# A nanobody on a strand and helices of a plasmid stability protein

The surface covered by this nanobody was made of a strand and neighbouring helices, with hydrophobic side chains flanked by glutamate and lysines. It belonged to a putative plasmid stability protein from Cyanophyceae. All structures were computer models, and the effects on binding were predicted by scoring them, not measured.

Target sequence: MSYSVFLAPAAERQLKKLPNKVKAQIVPILKTLTDDPHPSGSAKLKGAEDLWKIRKGAYRVIYQIQDKKLTILVVNIAHRRDVYKDKS

Starting nanobody: EVQLVESGGGLVQPGGSLRLSCAASGFTINIYSIAWFRQAPGKEREGVSGINTVEGSTYYADSVKGRFTISSDNAKNTVYLQMNSLRPEDTAVYYCARAKSIFKPSLRLEEYGYWGKGTLVTVSS

Backbone model:
Amino acid sequence: MSYSVFLAPAAERQLKKLPNKVKAQIVPILKTLTDDPHPSGSAKLKGAEDLWKIRKGAYRVIYQIQDKKLTILVVNIAHRRDVYKDKS
Amino acid sequence: EVQLVESGGGLVQPGGSLRLSCAASGFTINIYSIAWFRQAPGKEREGVSGINTVEGSTYYADSVKGRFTISSDNAKNTVYLQMNSLRPEDTAVYYCARAKSIFKPSLRLEEYGYWGKGTLVTVSS
């Protein structure tokens, strides 16, 4: 079963800004989501329905799963500290 | 702002060759499918060839297999279409497009949401 993965505008900008070394680590994680919405190391984000996170080093990928539409929306790709700063 | 700029179109004799270029900006090129579509007068736009460089995947319409080669130079954010053994039926405006989702390989028109202005290719005997 294959999922369509989209980047929200914020995630698109965040990915583009990443240093190439970090981007090379994050891109494979995003590719895994097309085949497996719950890869090893994923966890549900507490206090938010339908949001999930994957950590890679100091960075987090936050995404939403819509199983009925076979769709994943990547909401944020940010340094762990910056993700906590942006909660509002 | 996603931008796609095609170049390299022109007039060529049957059996000739052209190389089209698509300069991309505003996104991370190597996680999206980038494809060439074409539209001849009076016909609907159709997929020609597509590429996703993370997987090394390339895709071709049956009508161009063996004659056209798609490639990318990720350092230059550019996708190329090498068109060989051109035929009059290859005459069309060629468009470069980016898929809406990441990684998904497709030549289906509805999967593409960002388009260049096109470059005209005329193959005249």

Residues are numbered sequentially along each chain, not by an antibody scheme. Each mutant was made from, and compared with, the best design so far, called the parent sequence.

At the start, the nanobody's CDR3 met the target strand: S101 lay against target F6, and I102 made a backbone hydrogen bond with target V5 while contacting V5, L7 and L30. Beside it, F103 rested on helical residues. CDR1 reached the target's E12 and V27, and CDR2 its K31.

## The aromatic residues of CDR1 and CDR3

The CDR1 swaps T28Y and Y32H were together predicted to impair binding severely. In the parent sequence, T28 only grazed target K16 and K23, while Y32 lay against target E12 and hydrogen-bonded to it. The mutant could not be placed reliably on the target. A shorter histidine may have missed the glutamate, or the new tyrosine may have been too bulky.

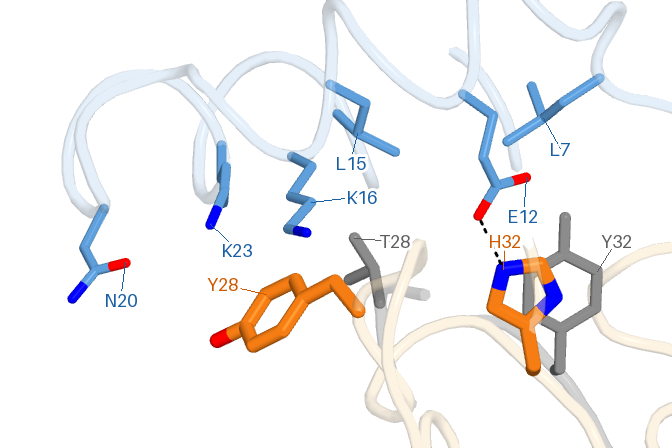
T28Y and Y32H near target E12, L15, K16 and K23, with old side chains in gray, new ones in orange and target residues in blue. The close-ups each come from a single predicted structure, whose polar contacts are dashed; a bond that most other predictions lack is treated as absent in the text.

With F103I in CDR3, predicted binding was greatly reduced. The phenylalanine had spanned target V27, L30, K31 and T34, and no dependable complex emerged without it. Isoleucine is also hydrophobic, so the patch probably required the reach and flat face of the ring.

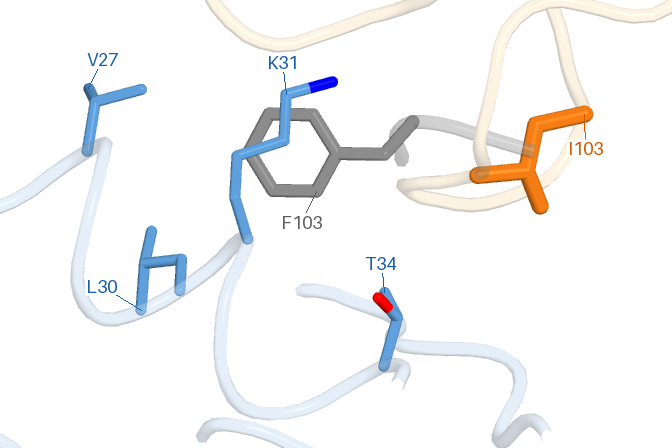
F103I beside target V27, L30, K31 and T34.

The mutant combining Y32R and F103L scored far below the parent sequence. It gave up both the tyrosine on target E12 and the ring on the helical patch, and its binding mode was uncertain. Arginine can pair with glutamate and leucine is nonpolar, but those general matches did not suffice in combination.

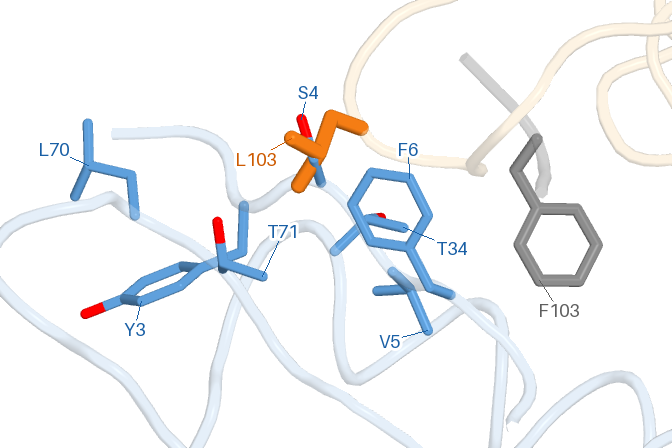
F103L, with the mutant laid onto the parent's pose, near target S4, V5, F6 and T34.

## The helix bearing V27 and K31

Pairing I31F in CDR1 with V54K in CDR2 was predicted to weaken binding sharply. The nanobody's I31 had rested on target V27, and its V54 had brushed target V27 and K31. The model found no convincing placement for the mutant. Crowding by the ring and repulsion between lysines were both plausible causes.

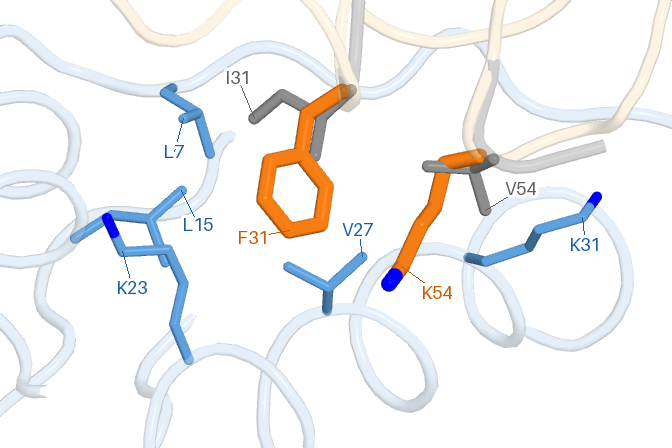
I31F and V54K, with the mutant laid onto the parent's pose, near target L15, V27 and K31.

Predicted binding was improved by V54D and E55V in CDR2. The salt bridge to target K31 moved from E55 to the new D54, while V55 kept only a faint contact with that lysine. The nanobody's K100 also settled against target F6. The relocated charge may have suited the loop better, although neither swap was tested alone. This mutant became the parent sequence.

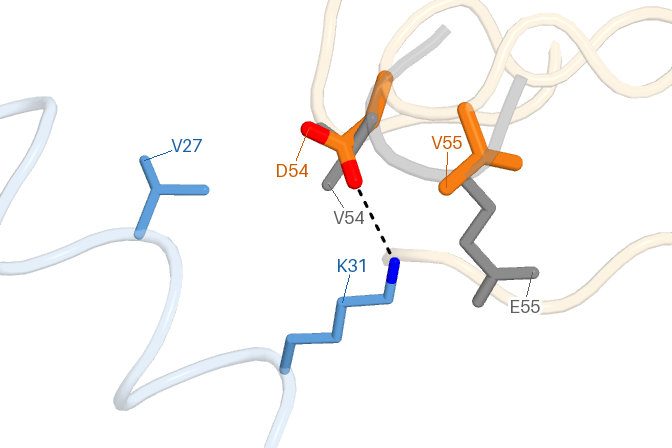
V54D and E55V beside target V27 and K31.

## CDR3 and the target strand

A99S left predicted binding essentially unchanged. Neither alanine nor serine at this CDR3 position made a lasting contact with the target. A backbone hydrogen bond appeared between the nanobody's T28 and target E12, but brought no clear advantage, and the swap was not kept.

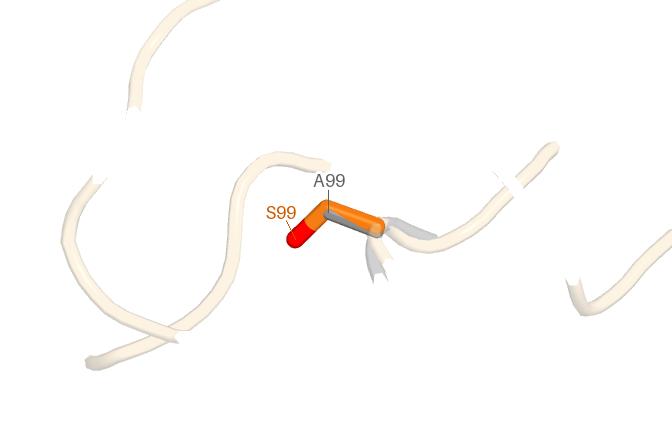
A99S, with no target residue close enough to be drawn.

G26M in CDR1 with F103P in CDR3 scored far below the parent sequence. G26 had only skimmed target K16, whereas F103 had covered the helical patch, and the mutant had no trustworthy pose. Proline removes the aromatic ring and restricts the backbone, a likely cause given F103I, though methionine may have contributed.

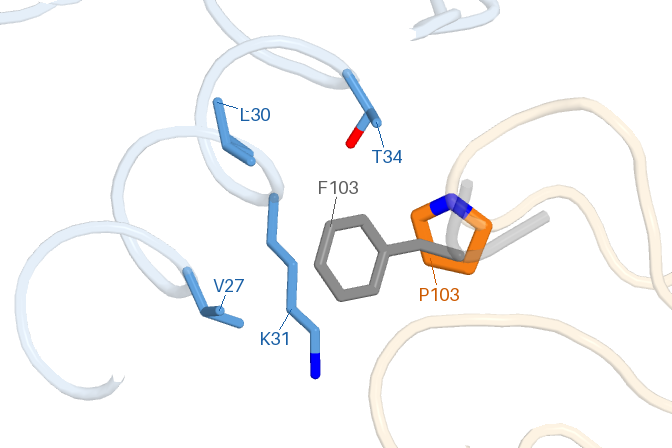
F103P beside target V27, L30, K31 and T34.

The single CDR3 swap S101A was predicted to improve binding. Alanine lay against target F6 as serine had, and the nanobody's F103 lost its contact with target T34. The contacts showed no obvious gain, but a methyl group plausibly suited the aromatic neighbour better than a hydroxyl that prefers water. S101A was carried forward.

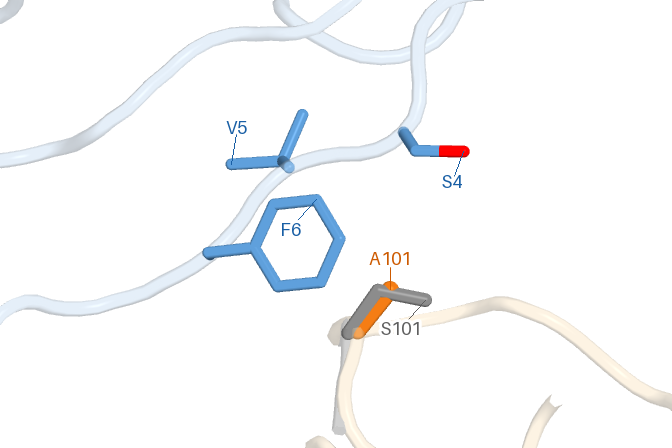
S101A beside target S4, V5 and F6.

## CDR1 and the surroundings of E12

For G26L with Y32N, predicted binding was greatly reduced. L26 made only glancing contacts with target E12 and K16, little more than glycine had. N32 made no lasting contact, so the tyrosine's hydrogen bond and packing with E12 both disappeared, although the nanobody's F103 regained target T34. Asparagine was probably too short to stand in for tyrosine.

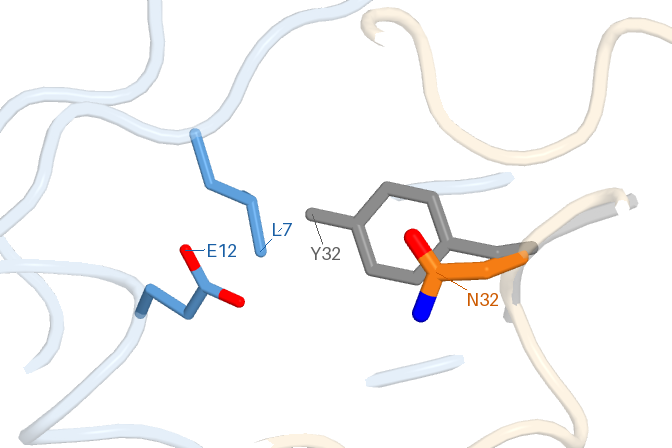
Y32N near target L7 and E12.

The F27I mutant scored below the parent sequence. The nanobody's F27 had lain against target E12, which isoleucine scarcely reached, and Y32 lost its packing on the same glutamate. This suggested that the ring helped to position its CDR1 neighbour as well as making its own contact.

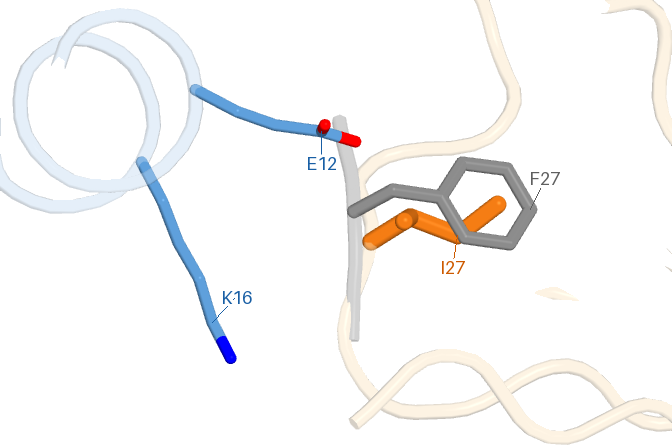
F27I near target E12 and K16.

N30I made no appreciable difference to predicted binding. This CDR1 asparagine had no persistent target contact, and isoleucine merely brushed target V27. The added hydrophobic surface apparently lay too far out to matter, and N30 was retained.

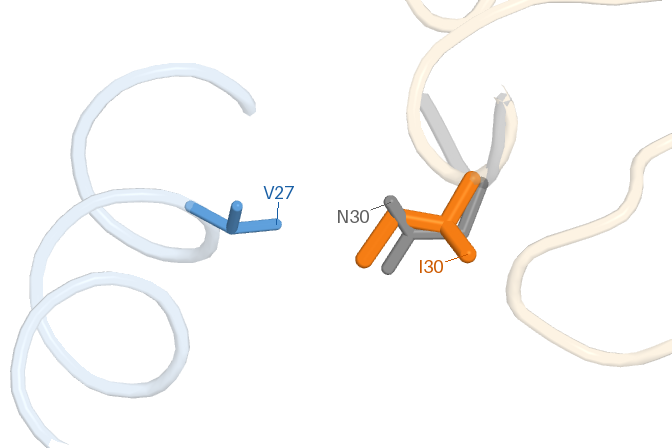
N30I near target V27.

Y32E alone was predicted to impair binding severely. It removed the ring and hydroxyl that had engaged target E12, and no reliable complex was obtained. It also introduced a negative charge where the parent sequence faced a glutamate, so repulsion may have compounded the loss.

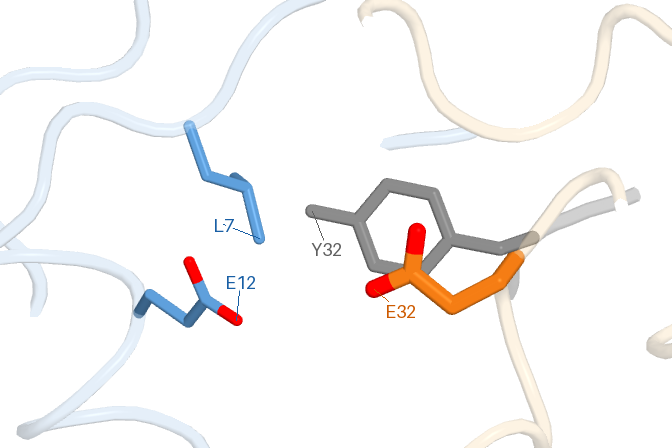
Y32E near target L7 and E12.

Together, F27K in CDR1 and A101L in CDR3 scored far below the parent sequence. F27 had contacted target E12 and A101 target F6, but the mutant's placement was too uncertain to assign new contacts. Losing the ring at 27 had already proved costly, and leucine may have crowded the strand. The two effects could not be separated.

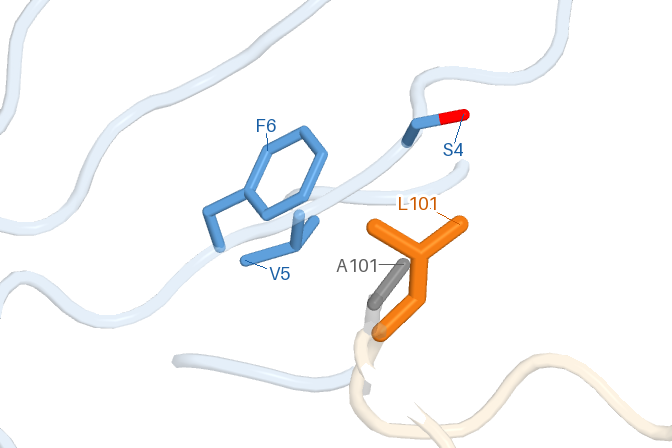
A101L beside target S4, V5 and F6.

## CDR2 and the margins of the interface

Predicted binding was improved by N52I in CDR2. Neither residue touched the target consistently. Nearby, the nanobody's V55 came to rest on target K31, while D54 lost its salt bridge to K31 and F103 its contact with target L30. These changes did not readily explain the gain, which may have come from an altered loop shape. The mutant became the parent sequence.

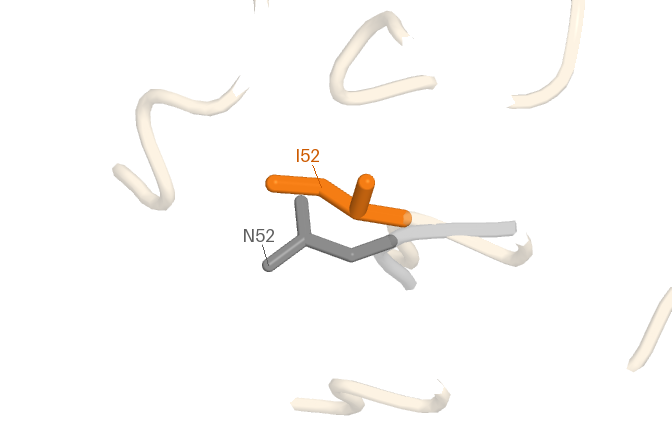
N52I, with no target residue close enough to be drawn.

The combination of G26D in CDR1 and A101H in CDR3 was predicted to impair binding. Where glycine had only grazed the target, D26 formed a salt bridge with K16, and H101 kept the contact with target F6. However, target E12 lost its packing against the nanobody's F27 and its hydrogen bonds with Y32 and the T28 backbone. One exposed ion pair apparently could not repay those losses, whichever swap caused them.

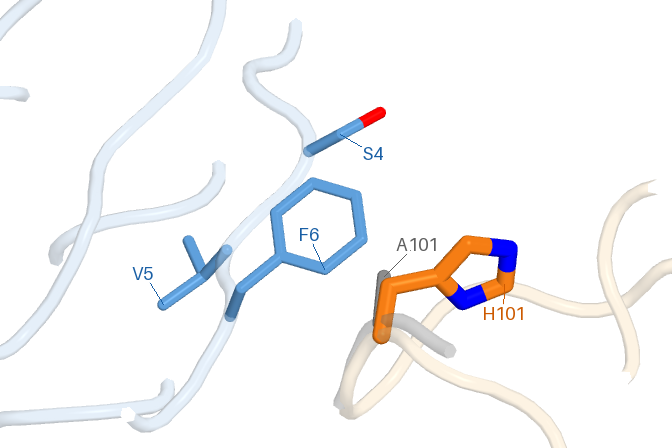
A101H beside target S4, V5 and F6.

With I31V in CDR1, predicted binding was about the same. Valine contacted target V27 as isoleucine had, though the nanobody's F27 slipped off target E12. The site seemed to tolerate a slightly smaller branched side chain, and the swap was not adopted.

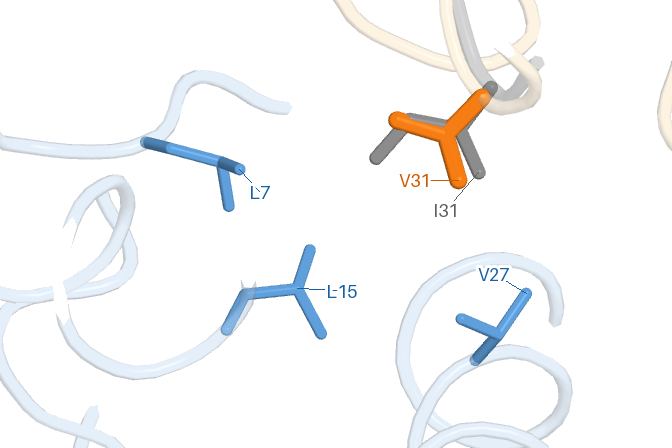
I31V near target L7, L15 and V27.

## The interface as a whole

The best design carried N52I, V54D, E55V and S101A. It scored far above the starting nanobody, and its interface was modelled with confidence.

Final nanobody: EVQLVESGGGLVQPGGSLRLSCAASGFTINIYSIAWFRQAPGKEREGVSGIITDVGSTYYADSVKGRFTISSDNAKNTVYLQMNSLRPEDTAVYYCARAKAIFKPSLRLEEYGYWGKGTLVTVSS

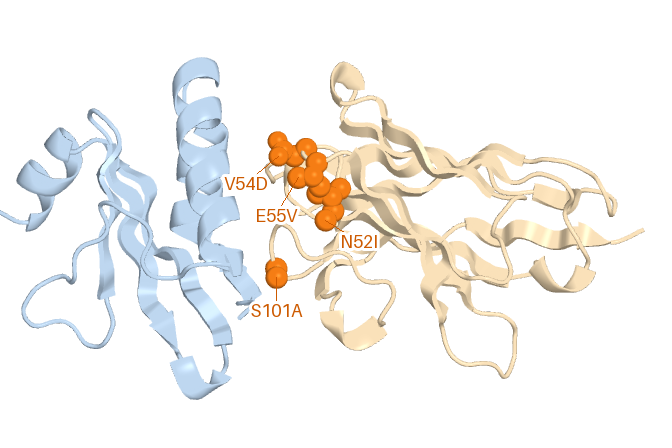
The final complex, with the target in pale blue, the nanobody in pale orange and the side chains that differ from the start as orange spheres.

At target E12, the predictions favored a cluster of nanobody partners: packing from F27, packing and a hydrogen bond from Y32, a backbone hydrogen bond from T28 and a salt bridge from R98. Along the target strand, they favored a small nonpolar residue at 101, lying with K100 against F6. There, I102 supplied a backbone hydrogen bond and hydrophobic contacts, and K104 hydrogen-bonded to target S4, although neither was varied.

On the helix bearing V27 and K31, the predictions favored phenylalanine at nanobody position 103 and a branched aliphatic residue at 31. In CDR2 they favored I52 and the D54 and V55 pair, even though no salt bridge to target K31 remained.

The main thing to avoid was replacing the aromatic residues at 27, 32 or 103, since every mutant that did so scored below its parent sequence. Larger residues at 31 and 101, lysine at 54 and replacements for G26 also fared poorly, but were tested only alongside other swaps. Overall, the predictions favored preserving the aromatic contacts and making modest changes around them.